# Fitting a minibinder to an MPN domain-containing protein

The surface that the binder covered on its target, an MPN domain-containing protein, was formed by two helices and the strand and loop beside them. It mixed aliphatic and aromatic side chains with polar groups, both acidic and basic.

Target sequence: MVAEAFVVRIPRTMYSEMVAHVTAGYPNEACGLLASKDGRVVKNYPTPNAAEHPDDFSEISPQDLLRIANDIDTYDGEMFAYYHSHPRSEAYPSARDIEWARRNGLYYIIFSLQYHPEPPYARVFSIQADGSVSEGKLELTD

The 75-residue starting binder: MKSPEEFVDELLSKGNLENFKFKDFFRLILEIAREFPDDGEPLEEALKALIDEVKKNGLDFPELEKLMEAALEER

Predicted starting complex, target first:
């Protein structure tokens, strides 16, 4: 018996916005947040990468996190997923990604631009408190 | 009249702190900021009480101090 992978559904137009954002950040990592409401992804929050070394790390500033949280609160949503890009490597979480992700409670969407200028590809992960990584499926909706 | 520490204690009693992840604290920080709208010591005291209570329960989120600083700057 094969367990079915979890599915994350993202509106196609929103996914295109995410792709544009991460592509524009090349060769640096880019990042942002997705919010959900009533089980549906409803808003994309692309952000500047506030990391000291944005070529190999991504970070949303505390100010941007609070601004985003305040906006999500206005429609009674919740933070749903963190997304970021790997300019030179595959779309798999690094040890640093896992260490942060296992504590934050968000799905992790990782884009790879390793074939730039070809379009990026993305994978989605759920990372548990013990650091174990489960991969899901991204499904684009209309 | 509730002190900042008493407000935070009541706020946390409504939730299941042991199950909290980092993302859960943003809503709490926003609620504290709305309760103490004036700049200064009552807001800072409440945010410090939140961080202290989180640490007492074995949760260590170093990023919370950065969020506290950001919340104070937003005022």
């Amino acid at each position: 018996m094969v367990a079915e992978a979890f599915v994350v559904r993202i509106p196609r137009t929103m996914y295109s916005e995410m792709v544009a954002h991460v592509t524009a950040g090349y060769p640096n990592e880019a990042c942002g947040l997705l919010a959900s409401k009533d089980g549906r992804v409803v808003k994309n929050y692309p952000t500047p990468n506030a990391a000291e070394h944005p070529d190999d790390f991504s970070e949303i500033s505390p100010q941007d996190l609070l601004r985003i949280a305040n906006d999500i609160d206005t429609y009674d949503g919740e933070m749903f997923a963190y997304y970021h890009s790997h300019p030179r490597s595959e779309a798999y979480p690094s040890a640093r990604d896992i260490e942060w992700a296992r504590r934050n409670g968000l799905y992790y969407i990782i884009f790879s631009l390793q074939y730039h200028p070809e379009p990026p590809y993305a994978r989605v992960f759920s990372i548990q408190a013990d650091g174990s990584v489960s991969e899901g499926k991204l499904e684009l909706t209309d | 009249m509730k002190s900042p520490e008493e407000f935070v204690d009541e706020l946390l009693s409504k939730g299941n702190l042991e199950n909290f992840k980092f993302k859960d604290f943003f809503r709490l920080i926003l609620e504290i900021a709305r309760e103490f709208p004036d700049d200064g010591e009552p807001l800072e005291e409440a945010l410090k009480a939140l961080i202290d209570e989180v640490k007492k329960n074995g949760l260590d989120f170093p990023e919370l101090e950065k969020l506290m600083e950001a919340a104070l700057e937003e005022r």

The binder met this surface mainly through its second and fourth helices and nearby loops. Each mutant was made from the best design so far, called the working design. All structures and changes in binding were computed, and none was checked by experiment.

## 1. K21->S/L67->N

Binder K21, in a loop, rested on target G105, while binder L67, in helix 4, lay against target P62 and L66. Under K21->S/L67->N, predicted binding was far worse, and the starting design was kept. No reliable pose emerged. A polar amide probably suited the nonpolar site of the leucine poorly, although the serine may have contributed.

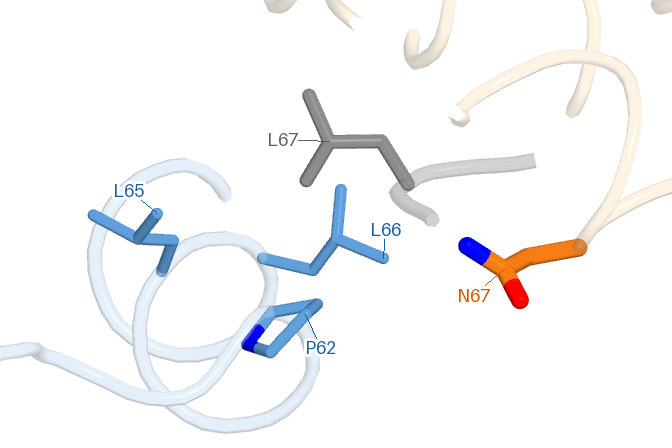
Binder L67->N, overlaid on the earlier pose near target P62, L65 and L66, with the old side chain gray, the new one orange and target residues blue. Each close-up shows one of several predicted models, with close polar atoms joined by dashes; the discussion ignores those that don't recur across predictions.

## 2. I29->L/E63->Y

Binder I29, in helix 2, only grazed target L66, and binder E63, in helix 4, leaned on target W100. The predicted outcome of I29->L/E63->Y was a less stable complex, so both mutations were dropped. The mutant could not be placed with confidence. Tyrosine may have crowded the tryptophan or given up a useful negative charge near target R103, but its effect was not isolated.

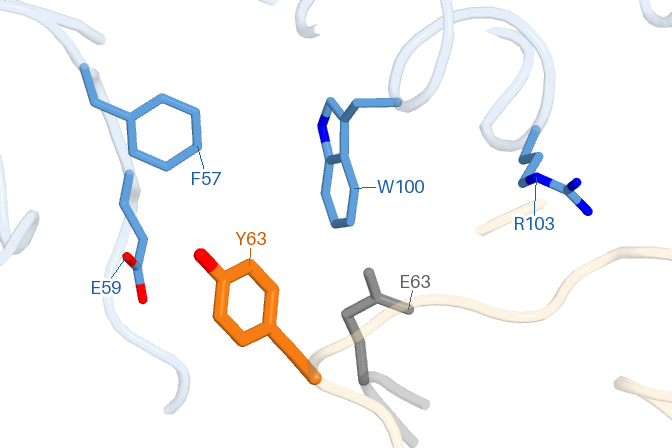
Binder E63->Y with target F57, E59, W100 and R103.

## 3. R27->Y/E73->H

From helix 2, binder R27 formed a salt bridge with target D73 and a hydrogen bond to the backbone of target G77. From helix 4, binder E73 hydrogen-bonded to target Q63. Against the target, R27->Y/E73->H made for a worse predicted binder and was discarded. Its pose was uncertain. Tyrosine cannot replace the charge of arginine, so lost polar interactions were a plausible cause, perhaps at both positions.

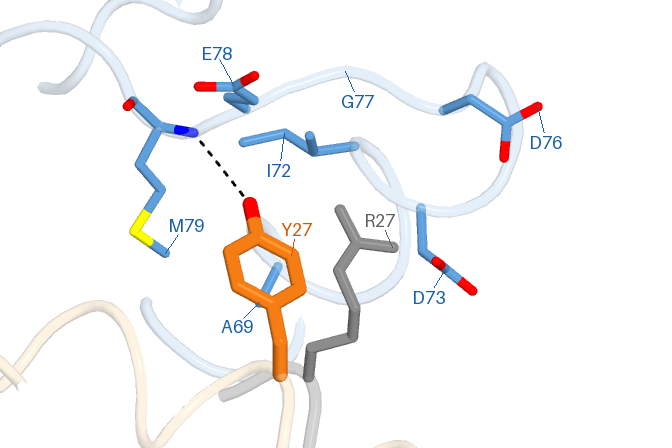
Binder R27->Y with target residues including A69, D73, G77 and M79.

## 4. E74->Y

Binder E74, at the end of helix 4, scarcely reached target Q63. The E74->Y mutant was expected to bind about as well as the working design and was not adopted. The tyrosine lay against target R67 and N70 and hydrogen-bonded to the latter. These added contacts brought no evident benefit, and the structure did not explain why.

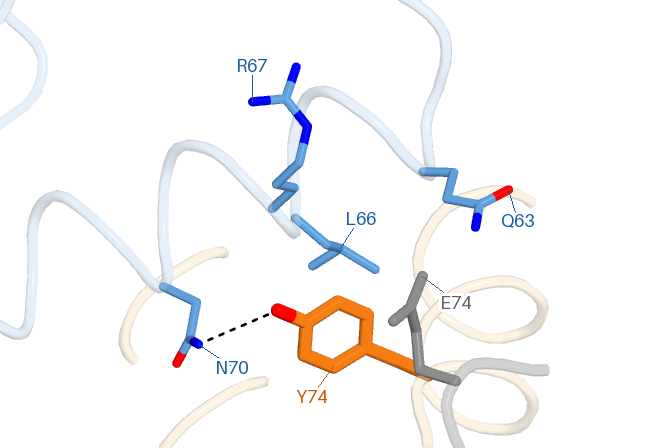
Binder E74->Y with target Q63, L66, R67 and N70.

## 5. F26->W/R27->F

In helix 2, binder F26 sat among target L65, A69 and M79, while binder R27 held target D73 and G77. In mutant F26->W/R27->F, predicted binding was diminished, and the working design stood. No dependable model of the contacts resulted. Tryptophan may have been too large for the site, and phenylalanine could make neither polar interaction of the arginine. Either could have accounted for the loss.

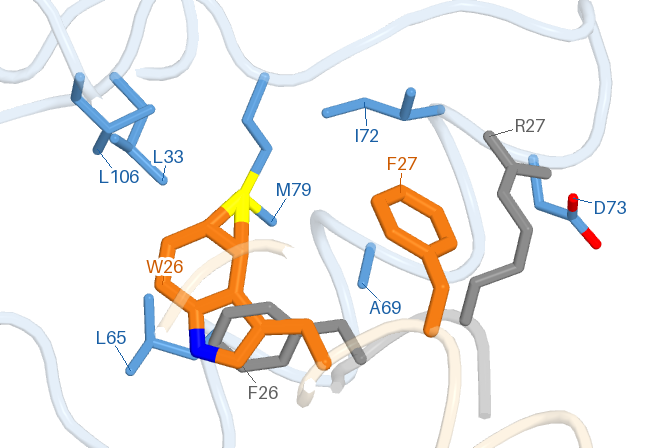
Binder F26->W/R27->F with target residues including L65, A69, D73 and M79.

## 6. F22->N/F61->Y

Binder F22, at the start of helix 2, touched target W100 and N104 and shared a backbone hydrogen bond with target R103. Binder F61, in a loop, lay against that same arginine. Basically, F22->N/F61->Y pushed predicted binding downward, and it was set aside. The pose was unresolved. Asparagine probably covered the target tryptophan less well than an aromatic ring had, though the new tyrosine hydroxyl could also have been costly.

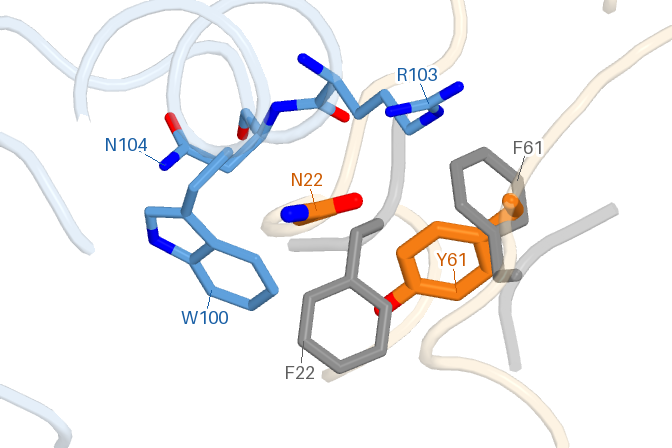
Binder F22->N/F61->Y with target W100, R103 and N104.

## 7. F26->L

Binder F26 occupied the hydrophobic patch formed by target L65, A69 and M79. Under F26->L, predicted binding was better, and this mutant became the working design.

The leucine contacted target L66 and M79. Nearby, binder F22 gained contact with target L65, while binder K23 lost its packing against target G105 and L106. A smaller side chain that remained hydrophobic may have let helix 2 settle more comfortably, a reading consistent with the earlier loss in the tryptophan-containing mutant.

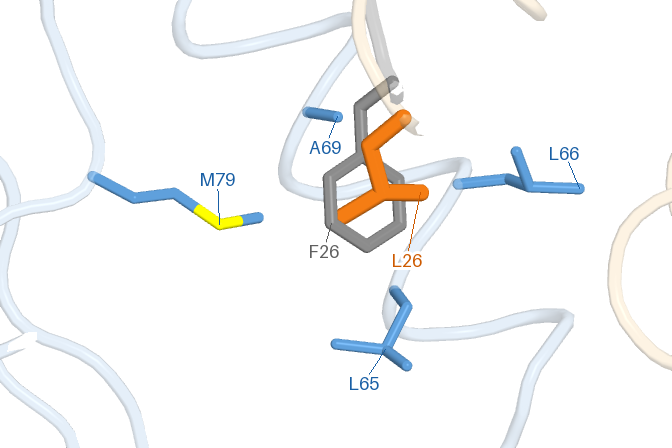
Binder F26->L with target L65, L66, A69 and M79.

## 8. L67->R

In the new working design, binder L67 nestled against target P62, L65 and L66. The computed outcome of L67->R was a greatly destabilized complex, and leucine was retained. No trustworthy pose was found. Arginine presumably brought a long, charged side chain into a nonpolar cluster that offered little compensation for stripping away its water.

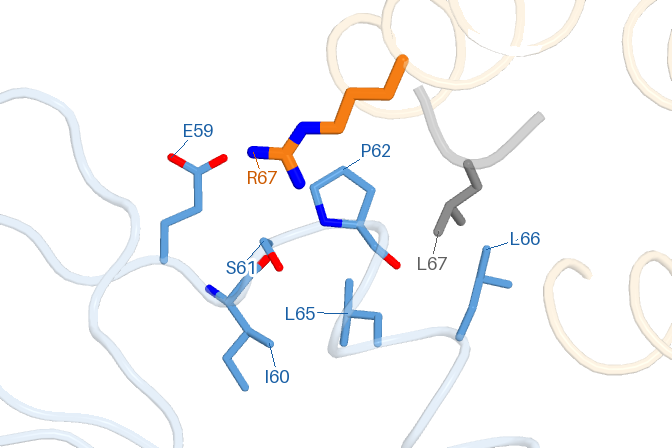
Binder L67->R, overlaid on the earlier pose, with target residues including P62, L65 and L66.

## 9. F61->K

The ring of binder F61 lay against target R103. Against the target, F61->K made for a far worse predicted binder and was rejected. Its placement remained uncertain. Aromatic rings pair favorably with arginine, whereas lysine probably set one positive charge beside another. Losing the ring may also have loosened the binder's loop.

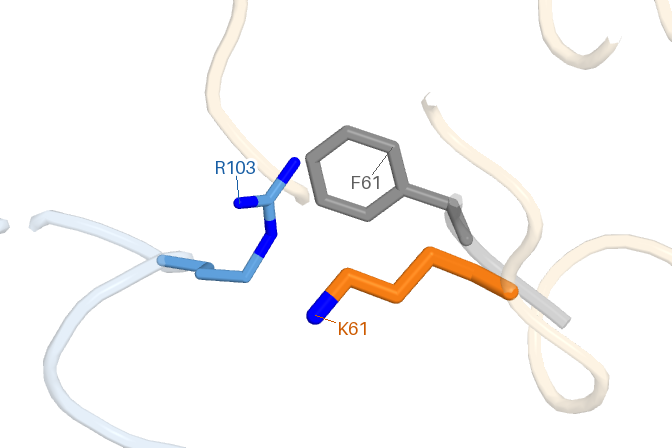
Binder F61->K with target R103.

## 10. K21->Q/L30->Q

Binder K21 now ran along target R103, N104 and G105, and binder L30, in helix 2, touched target A69 and N70. The K21->Q/L30->Q mutant was expected to bind less avidly than the working design and was not kept.

Binder Q21 retained only target N104. Binder Q30 still touched target A69 and hydrogen-bonded to its backbone and to target N70. Elsewhere, hydrogen bonds from binder R27 to target G77 and from binder D60 to target R103 disappeared. The new bonds apparently did not repay these losses, which could not be assigned to either mutation alone.

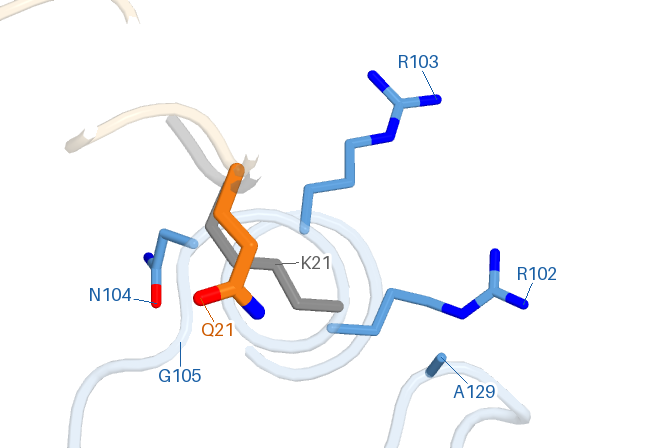
Binder K21->Q with target R102, R103, N104, G105 and A129.

## 11. L30->M

Binder L30, lying against target A69 and N70, was next changed alone. In mutant L30->M, computed binding was diminished, so the working design was unchanged. Methionine kept target A69 and reached target D73 but gave up target N70. Its longer, more flexible chain may have fitted less well between the two helices.

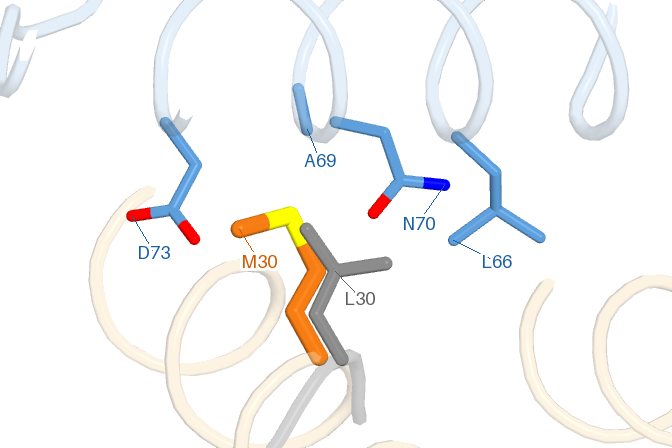
Binder L30->M with target L66, A69, N70 and D73.

## 12. L30->V

The same binder leucine, with its contacts to target A69 and N70, was replaced by valine. Basically, L30->V pushed predicted binding sharply upward, and it joined F26->L in the working design.

Valine touched target A69, N70 and D73 together. Binder K23 also regained target G105 and L106 and formed a backbone hydrogen bond with target N104. The short, branched side chain probably allowed a closer fit than leucine or methionine, with benefits reaching two turns back along the helix.

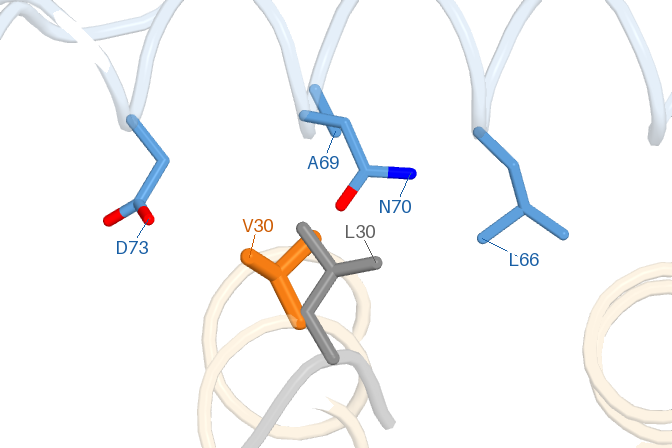
Binder L30->V with target L66, A69, N70 and D73.

## 13. L67->Q

Binder L67 still sat against target P62, L65 and L66. Under L67->Q, predicted binding was far worse, and the mutation was discarded. The complex could not be modelled reliably. Because glutamine is neutral, charge alone could not explain the losses at this position. The asparagine, arginine and glutamine mutants together suggested a need for hydrophobic packing.

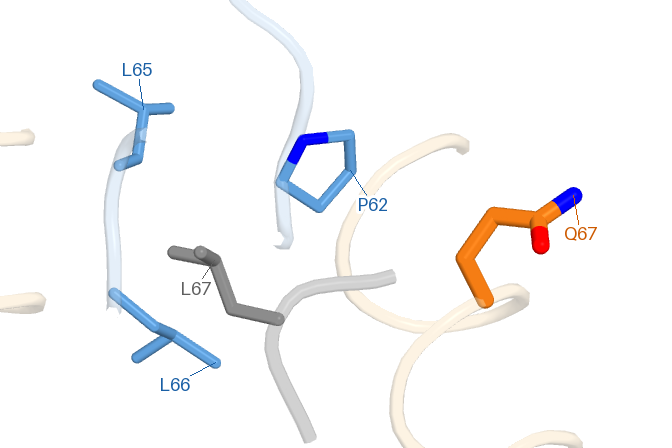
Binder L67->Q, overlaid on the earlier pose, with target P62, L65 and L66.

## 14. K21->A/E63->T

Binder K21 hydrogen-bonded to the backbone of target R102 and lay along target R103 to G105. Binder E63 touched target W100 and formed a salt bridge with target R103. The predicted outcome of K21->A/E63->T was a much less stable complex, and neither mutation was carried forward.

Both shorter side chains barely reached the target. Binder P62 gained contact with target W100, but binder F22 lost it. Binder L26 also parted from target A69, and binder D60 lost its hydrogen bond to target R103. The two long, charged residues had probably helped to seat the binder, though their separate shares were unknown.

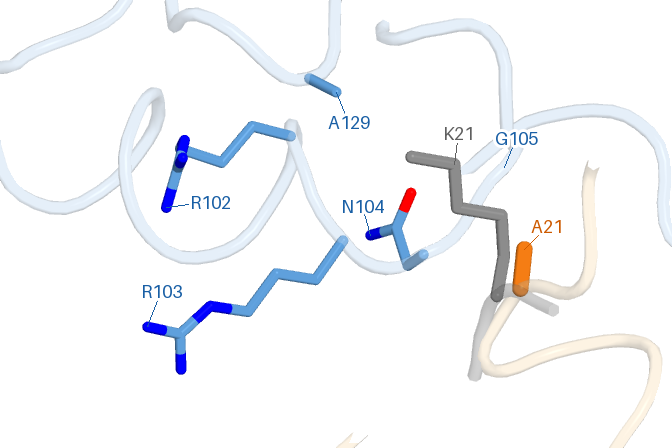
Binder K21->A with target R102, R103, N104, G105 and A129.

## 15. E31->K/P42->K

Neither binder E31, in helix 2, nor binder P42, in helix 3, made a lasting contact with the target. E31->K/P42->K made for a better predicted binder, and both mutations entered the working design.

Binder K31 formed a salt bridge with target D73. Binder R34 gained packing against that aspartate and a hydrogen bond to the backbone of target N70, while binder K42 found no consistent partner. Reversing a charge near the aspartate was a plausible source of the gain, but removing a helical proline might also have helped, and neither mutation was tested alone.

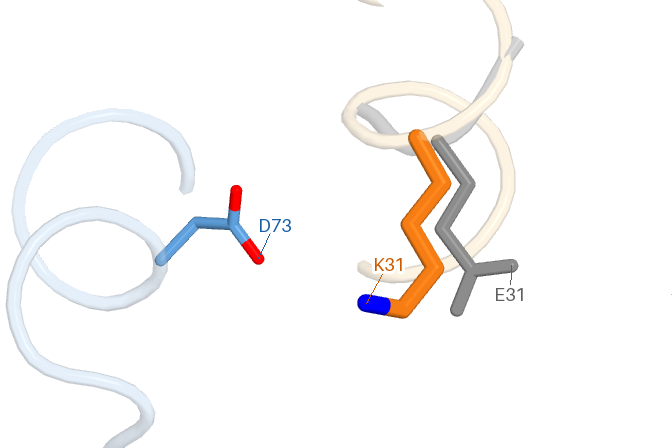
Binder E31->K with target D73.

## 16. L26->Y/V30->A

Binder L26 rested on target L65, A69 and M79, and binder V30, one turn along, on target A69, N70 and D73. The L26->Y/V30->A mutant was expected to bind far less avidly than the working design and was rejected.

Tyrosine lost target A69, and alanine kept only that residue. Binder K23 and I29 gained contacts with target N104 and L66, respectively. However, binder F22 left target L65, and binder K21 and K23 lost hydrogen bonds to the backbone of target R102 and G105. Tyrosine may have been too bulky, alanine too small, or both.

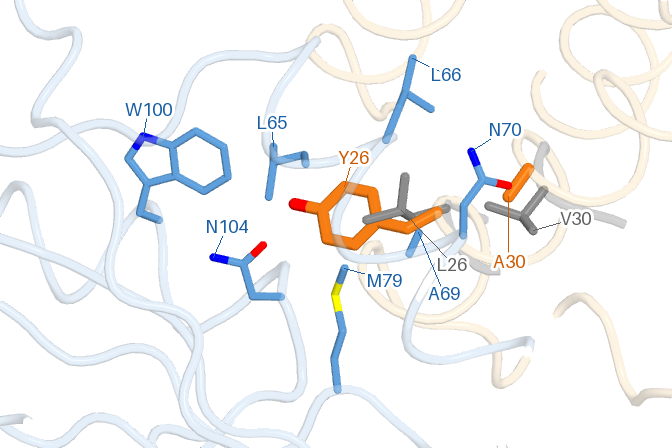
Binder L26->Y/V30->A with target residues including L65, A69, N70 and M79.

## The resulting design

The best design was mutant 15, which carried F26->L/L30->V/E31->K/P42->K. It was predicted to bind far better than the starting design, and its interface was modelled with confidence.

Final sequence: MKSPEEFVDELLSKGNLENFKFKDFLRLIVKIAREFPDDGEKLEEALKALIDEVKKNGLDFPELEKLMEAALEER

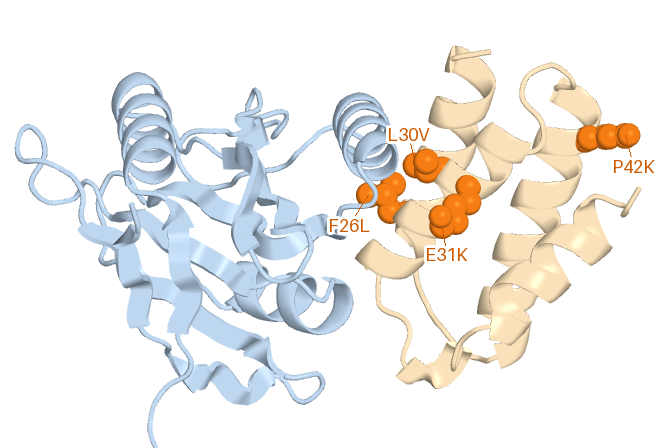
The whole final complex, with the target pale blue, the binder pale orange and the side chains that differ from the start shown as orange spheres.

## What this target wants from a binder

The predictions favored aliphatic side chains of the appropriate size against the target helix spanning P62 to D73. Leucine outperformed phenylalanine at binder position 26, and valine outperformed leucine and methionine at position 30. Binder L67, against target P62, L65 and L66, tolerated none of the polar or charged replacements tried.

Around target W100 and R103, the predictions favored keeping binder F61. Paired mutations also supported, less directly, the aromatic binder F22 and the long, charged binder K21 and E63. Near target D73 and G77, the favored binder face was basic, comprising R27, K31 and R34.

The changes to avoid, by these predictions, were polar residues at binder position 67, lysine at position 61 and longer chains at position 30, and probably also large rings at position 26 and alanine at position 30. Extra hydrogen bonds alone did not ensure better predicted binding, and the largest gain came from shortening one hydrophobic side chain by a single carbon.